# Recognition of thymidylate synthase by a minibinder

Thymidylate synthase is the enzyme that makes dTMP, a precursor of DNA. The site considered here combined an exposed strand with neighboring loops and helices, many bearing lysine or arginine.

Target sequence: MEIDKLLTFKKREELREWLLANSTTEKYCWVIVTIKPKLDTLLYLDVVEEALCFGWIDGVKKKLSETQTAQRLSPRAKKSPWTELNKERVRRLEKLGLMTDEGRKILPSDIYQPFKIDSVIEEKLKEDQQIYENFMAFPDLYRRIRIDTIQTNKKDAVLFESRLAKLIEQTKANKQYGAWHDNGRLIEDSIE

Starting binder, 88 residues: DDDFEDLEVYGFNRGGSGNPAYLVTISKNGRIYYLKPSDFDFEDNPDDFSPSPESLKKRRRISEETFERLLEAKTLDEIEELLAEEER

Predicted structure:
């Protein structure tokens, strides 16, 4: 499939300038991102952060090569659900002064409310005292992200059970897994 | 085999999750398939969405019309509705 409105930027400030000028009038764009850090290219994390600042969302992406991806961005739909990861990204972006009024308009009302754990998952963790102790000793953000990736998929029983089983297995082994801190960004105050 | 070579790969995210909720492949022969999230797991690396050979065997055929509609979908519910229509 052919990609239209494909934008090539050398740095995130150029994407931010485009969003400042276009985010309330354009229906979408595509941005080239790289998988690994490279000078004069955009990282996926930079792209998603700028989109969040303007009430936009990353959607479909197309693999262009082993090193490049075309990432589609568009305005977030009003009823689009929010992941805990994206809520944490916004909390950080607000602290950094990067959020815009347009981005604030679509934030969920519960963005600063305590995270709620699904009772099925919590009861499963409590079935073994050692597992529960291991889990509660992990960082708060890790715990929230792992649980969120499981409980938001309750409609897909196969995925829910698979992810829950992995959480239990890794927690029994006292191991953390998966990407949960955006390459350090969510545990440090930096834009990298 | 043209079904497994020169794949175009698309990831369909939900709300900036970083991980694709679904994958779509377009094979050299033009056939279009999708993979459910349960057929792969990219929790460890949201930037990498290349399906394994074992995952590719689990693909389900979809029409070009459904794929074009998927490109415009903005939520996981819309994606799931489109895929459910295909199975009817």
């Amino acid at each position: 499939m052919e990609i239209d409105k494909l934008l090539t930027f050398k740095k995130r400030e150029e994407l931010r300038e485009w969003l400042l000028a276009n985010s309330t009038t354009e229906k979408y764009c595509w941005v080239i991102v790289t998988i690994k850090p490279k000078l004069d290219t955009l990282l996926y994390l930079d792209v998603v952060e700028e989109a969040l600042c303007f009430g936009w969302i990353d959607g479909v992406k197309k693999k262009l090569s082993e090193t490049q991806t075309a990432q589609r961005l568009s305005p977030r739909a009003k009823k689009s659900p929010w992941t805990e990861l994206n809520k944490e990204r916004v909390r950080r972006l607000e602290k950094l002064g990067l959020m815009t009024d347009e981005g604030r308009k679509i934030l969920p009302s519960d963005i600063y409310q305590p995270f709620k754990i699904d009772s099925v998952i919590e009861e499963k963790l409590k079935e073994d005292q050692q597992i529960y102790e291991n889990f509660m000793a992990f960082p708060d953000l890790y715990r929230r992200i792992r649980i969120d990736t499981i409980q938001t998929n309750k409609k897909d029983a196969v995925l829910f059970e698979s992810r829950l089983a992995k959480l239990i297995e890794q927690t029994k082994a006292n191991k953390q897994y998966g990407a949960w801190h955006d390459n350090g960004r969510l545990i440090e105050d930096s834009i990298e | 085999d043209d079904d497994f070579e020169d794949l175009e790969v698309y990831g369909f995210n939900r709300g900036g999750s970083g991980n694709p909720a679904y994958l779509v492949t377009i094979s050299k022969n033009g056939r279009i398939y999708y993979l459910k999230p349960s057929d792969f797991d990219f929790e460890d690396n949201p930037d990498d969405f290349s399906p394994s050979p074992e995952s590719l065997k689990k693909r389900r055929r979809i029409s070009e019309e459904t794929f074009e509609r998927l490109l415009e979908a903005k939520t996981l519910d819309e994606i799931e509705e489109l895929l459910a229509e295909e199975e009817r």

All structures and changes in binding were predicted by computer, and none was measured experimentally. Each trial modified the current lead, initially the starting binder.

## Trial 1

The binder changed from I to V at position 26, which had no stable target contact, and D to Y at loop position 47, which grazed target I35, Y44 and K61. The variant matched the current lead in silico and was set aside. Y47 rested against I35, but contacts lost elsewhere may have offset this.

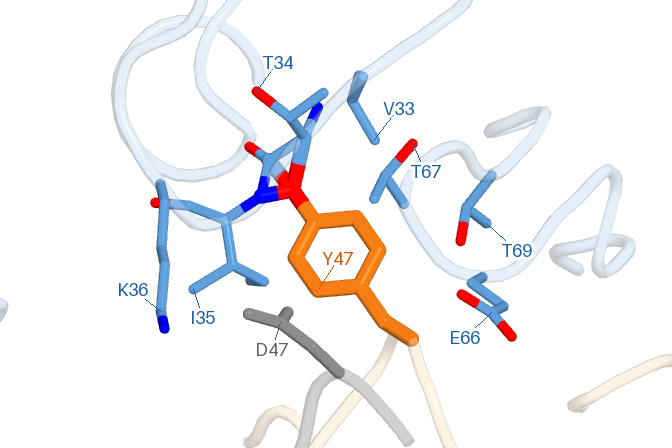
D to Y at position 47 near target T34, I35 and K36, with the old binder superimposed, the old side chain gray, the new orange and target residues blue. Only one of the repeated predictions is pictured each time, with dashes for its possible hydrogen bonds; the discussion ignores those that don't recur across predictions.

## Trial 2

The replacement was G to D at loop position 16, whose backbone hydrogen-bonded to target D58 and R89. In silico performance was essentially unchanged, and glycine stayed. The aspartate lay against target T83 instead of making those bonds, apparently an even trade.

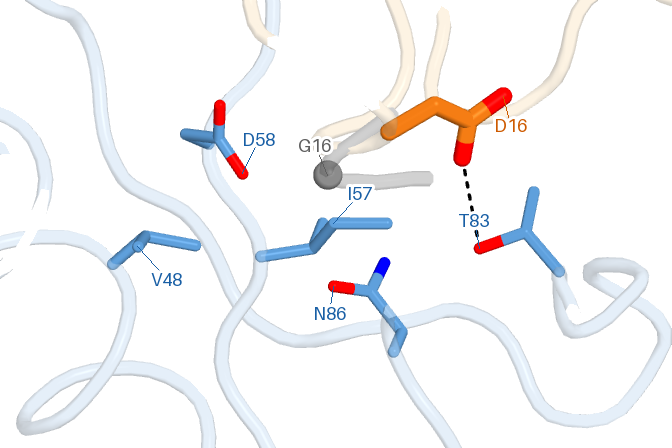
G to D at position 16, with target D58, T83 and N86.

## Trial 3

S to R at position 38 altered a loop residue touching target V158. The result was level with the current lead in silico and was not kept. Arginine preserved that contact and added a salt bridge to target D156, perhaps worth little because such pairs compete with water.

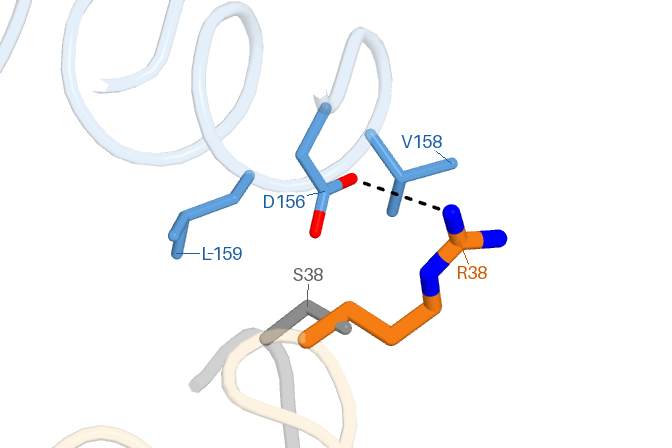
S to R at position 38, with target D156, V158 and L159.

## Trial 4

The binder changed from S to N at loop position 17, which brushed target Y44, T83, L85 and N86. The two designs performed alike in silico, so serine remained. Asparagine also reached target R89, but all its contacts were glancing, probably too light to matter.

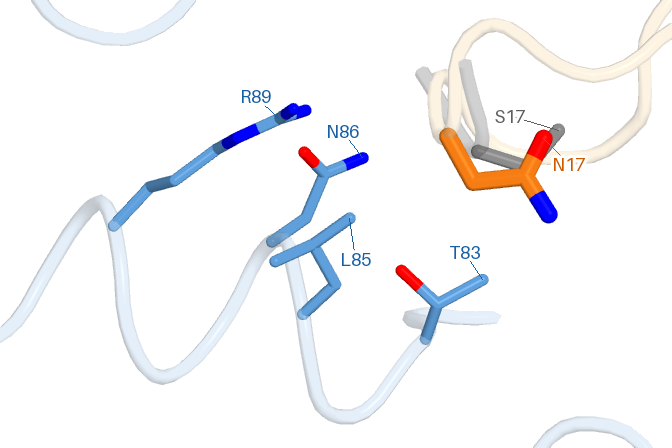
S to N at position 17, with target T83, L85, N86 and R89.

## Trial 5

L to I at position 71 altered a residue of the second helix that packed against target V60. The variant outperformed the current lead in silico and took its place.

Isoleucine touched both M1 and V60 of the target, suggesting that branching nearer the backbone suited this nonpolar patch. Binder E80 also gained a salt bridge to target K155, while binder E72 lost one to target R72, so the benefit may not have been purely local.

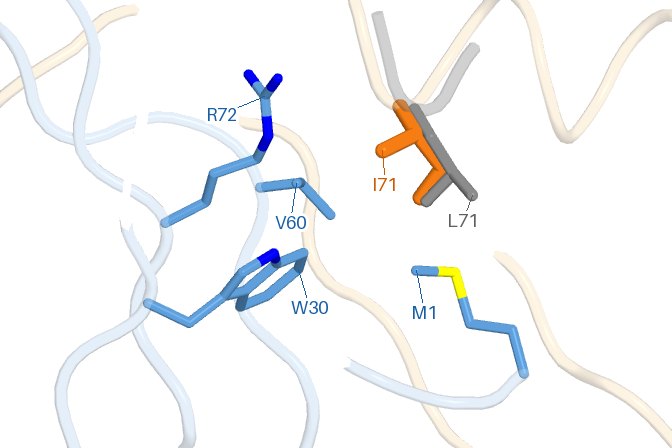
L to I at position 71, with target M1, W30, V60 and R72.

## Trial 6

This trial combined G to N at position 11, in the first strand, with E to L at loop position 43. G11 paired with the backbone of target K61, and E43 formed salt bridges with target R146 and R163. The pair made no appreciable difference in silico and was dropped. N11 kept the backbone bond and added packing against K61, whereas L43 only skimmed the target. Gains and losses may have cancelled.

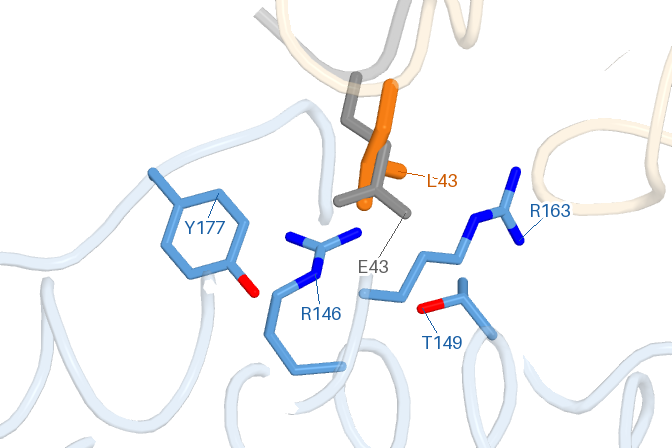
E to L at position 43, with target R146, T149, R163 and Y177.

## Trial 7

The replacements were D to G at loop position 41, which formed a salt bridge with target R163, and F to Y at helical position 67, which touched target M1. In silico, the variant underperformed the current lead by a wide margin and was discarded. Y67 still touched M1, but G41 made no lasting contact, and hydrogen bonds to target M1, D58 and K61 disappeared elsewhere. The lost charge, a looser loop or the added hydroxyl could each have contributed.

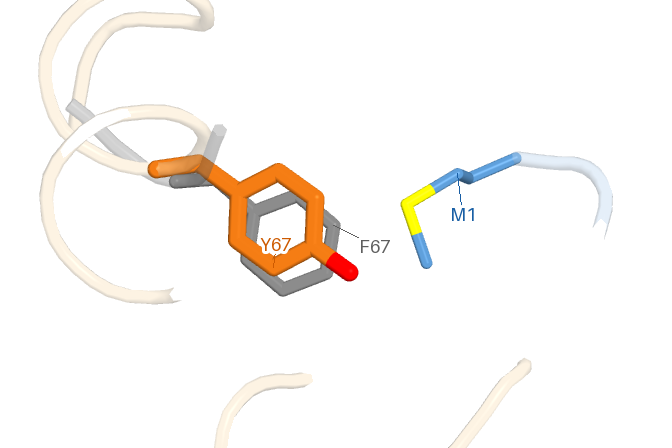
F to Y at position 67, with target M1.

## Trial 8

E to K at strand position 8 accompanied D to E at loop position 44. E8 bonded to the backbone of target M1 and paired with target K62, while D44 paired with target K166. The combination underperformed in silico and was rejected. Neither new residue held a contact. Repulsion between K8 and K62 was a plausible cause, though inseparable from the loss at position 44.

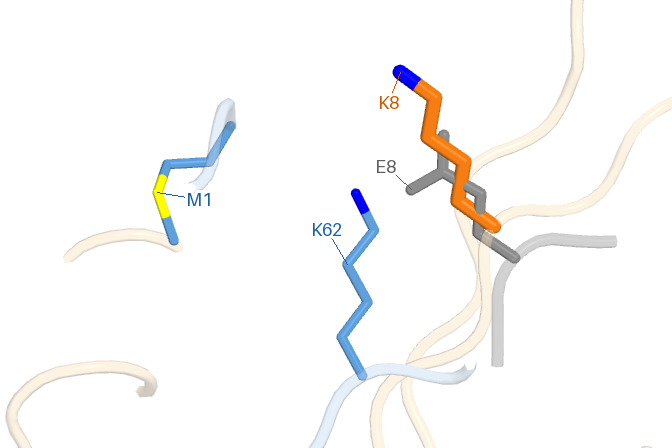
E to K at position 8, with target M1 and K62.

## Trial 9

One binder loop received D to E at position 47, which lay against target I35, and S to T at position 50, which hydrogen-bonded to target K63. Together they outperformed the current lead in silico, and both were carried forward.

The longer E47 reached target Y44 as well as I35, while T50 only grazed K63. Nearby, binder D41 gained a salt bridge to target K166, and binder E43 and D44 bonded to the target backbone at A179 and G178. The loop seemed better seated, although neither replacement could be credited alone.

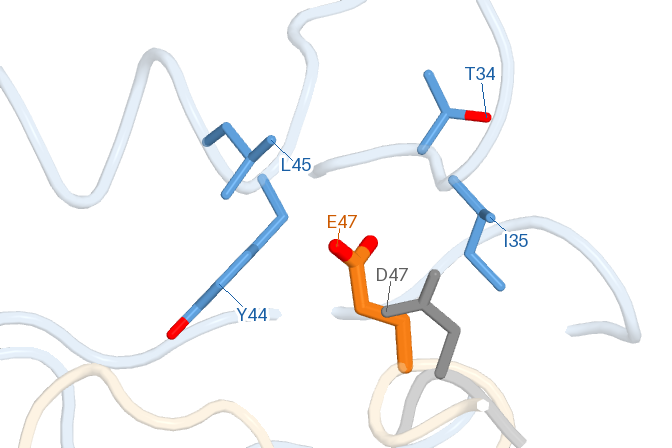
D to E at position 47, with target T34, I35, Y44 and L45.

## Trial 10

V to I at strand position 9 came with D to G at loop position 48. Both original residues engaged target K63, V9 through a backbone hydrogen bond and D48 through a salt bridge. The design underperformed in silico, leaving the current lead in place. I9 kept its bond and added packing, but G48 lost contact, and binder D41 and E43 lost their links to target K166 and A179. Glycine may have loosened the loop.

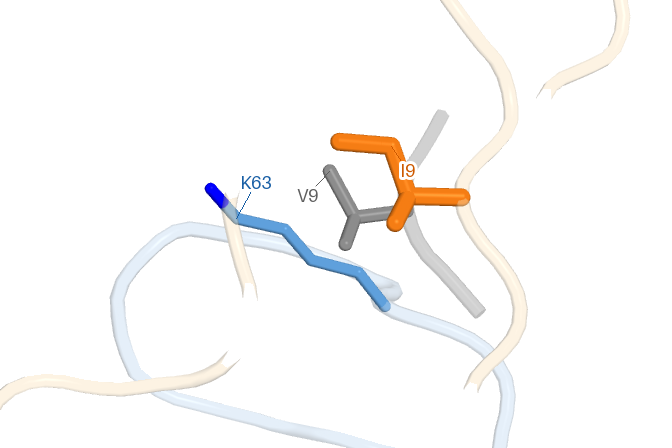
V to I at position 9, with target K63.

## Trial 11

The single replacement was F to N at loop position 49, where the ring lay against target K61, K63 and T69. It underperformed the current lead severely in silico and was not retained. Asparagine merely brushed K61, and the loop's salt bridges rearranged. Lysine has a long hydrocarbon stem beneath its charge, and the ring had probably anchored the loop by covering two such stems.

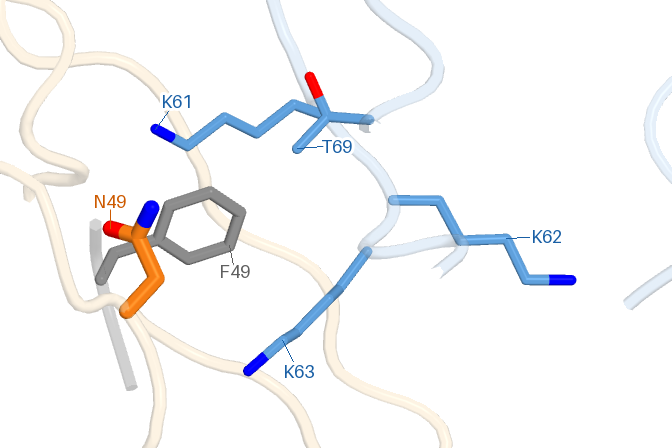
F to N at position 49, with target K61, K62, K63 and T69.

## Trial 12

The third helix received D to T at position 77, which paired with target K155, and E to Q at position 78, which had no stable partner. In silico the variant was on a par with the current lead, which stood. Neither new residue engaged the target, suggesting that the K155 salt bridge was dispensable.

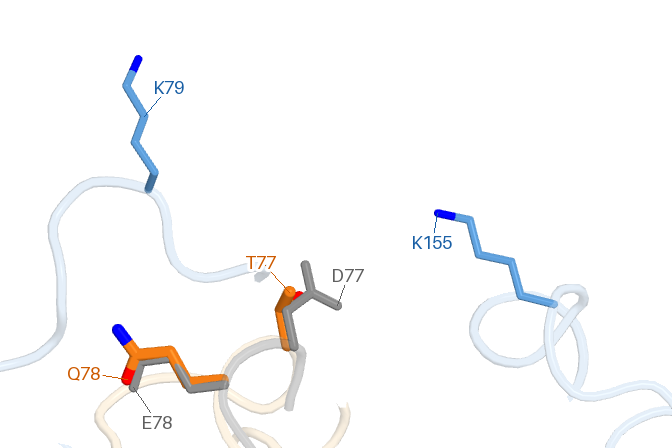
D to T at position 77 and E to Q at position 78, with target K79 and K155.

## Trial 13

F to Q at position 49 was combined with K to Y at loop position 74. F49 covered target K61, K63 and T69, and K74 touched target A77. This design greatly underperformed in silico and was abandoned. Y74 kept A77 and added target I57 and a hydrogen bond to target S74, but Q49 made no persistent contact. Given trial 11, losing the phenylalanine was the likelier cause.

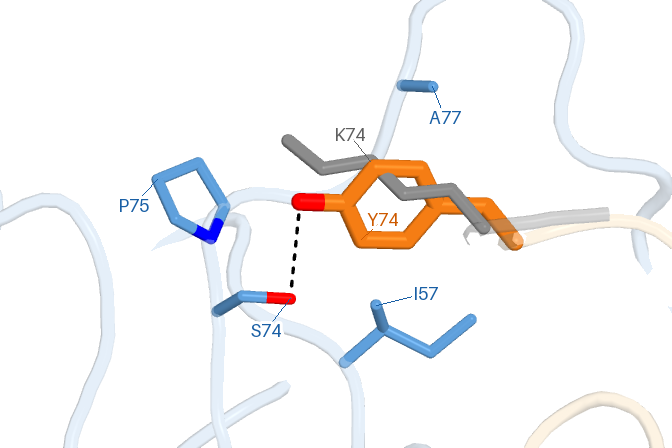
K to Y at position 74, with target I57, S74, P75 and A77.

## Trial 14

The loop after the first strand received R to P at position 14, which touched target P81, and G to A at position 15, whose backbone bonded to target N86. The variant outperformed the current lead in silico and succeeded it.

A15 kept the N86 bond and took over the packing against P81, while P14 made only light contact. Binder N13 exchanged its bond to target D58 for backbone pairing with target G59. Proline and alanine both restrict the backbone and may have preorganized the loop, but their separate effects were untested.

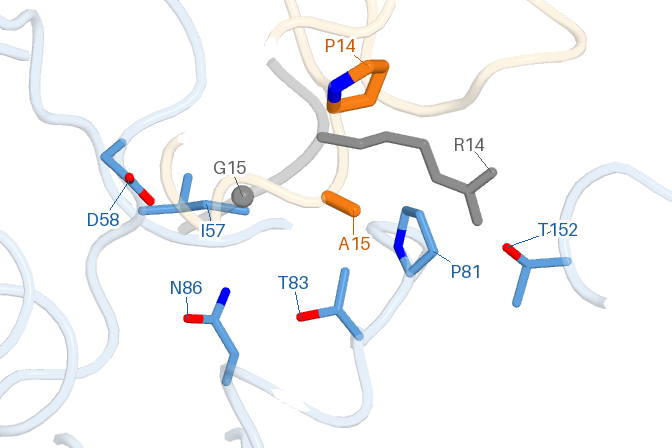
R to P at position 14 and G to A at position 15, with target I57, D58, P81 and N86.

## Trial 15

E to D at helical position 78 shortened a side chain that by now formed a salt bridge with target K79. Little changed in silico, and glutamate was retained. Aspartate lost the bridge, which presumably had contributed little.

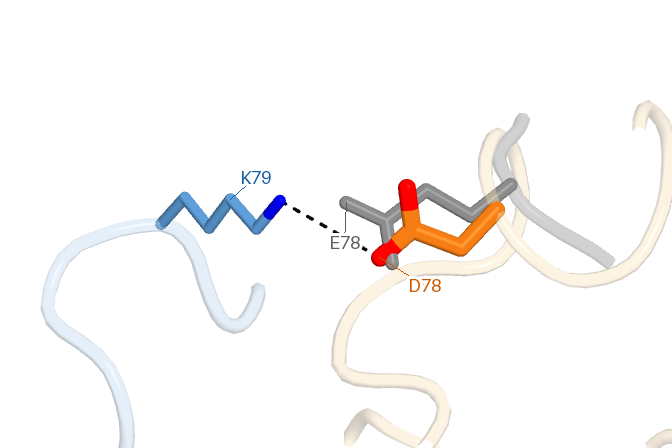
E to D at position 78, with target K79.

## Trial 16

The replacements were E to H at loop position 43 and E to W at helical position 72. E43 paired with target R146, R163 and K166 and bonded to the backbone of target A179, while E72 paired with target R72. The variant underperformed the current lead in silico and was not adopted. H43 disengaged, and W72 lay against target Y28 and R72. Lost charge pairing may have mattered, but leucine had been tolerated at position 43 in trial 6, so the contacts did not identify the cause.

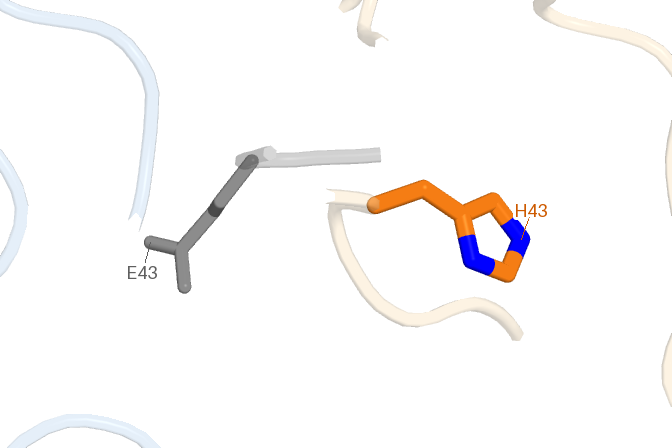
E to H at position 43, with the old binder superimposed and no target residue near enough to draw.

## The final design

The best design came from trial 14 and far outperformed the starting binder in silico, with a confidently predicted interface. It carried R to P at position 14, G to A at position 15, D to E at position 47, S to T at position 50 and L to I at position 71.

Final sequence: DDDFEDLEVYGFNPAGSGNPAYLVTISKNGRIYYLKPSDFDFEDNPEDFTPSPESLKKRRRISEETFERLIEAKTLDEIEELLAEEER

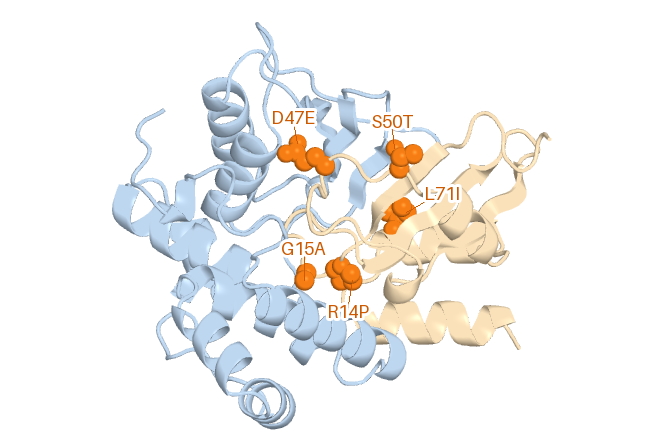
The final complex, with the target pale blue, the binder pale orange and side chains that differ from the start as orange spheres.

## What the predictions favored

The modelled interface was built on backbone pairing between binder positions 9, 11 and 13 and target K63, K61 and G59. Around it, the predictions favored nonpolar side chains: phenylalanine at position 49 against target K61, K63 and T69, and isoleucine at position 71 beside target M1. In the binder's loops, they favored proline with alanine at positions 14 and 15, and glutamate with threonine at positions 47 and 50, each supported only as a pair.

Acidic residues at binder positions 8, 41 and 48, facing the target's basic side chains, appeared worth keeping, although each was replaced only alongside another residue. The evidence at positions 43 and 72 was less clear, and the salt bridges from positions 77 and 78 seemed individually expendable.

The clearest thing to avoid was a polar amide in place of binder F49. Glycine at positions 41 or 48 and a positive charge at position 8 were also suspect. An extra contact, as at position 38, was not by itself enough to improve predicted binding.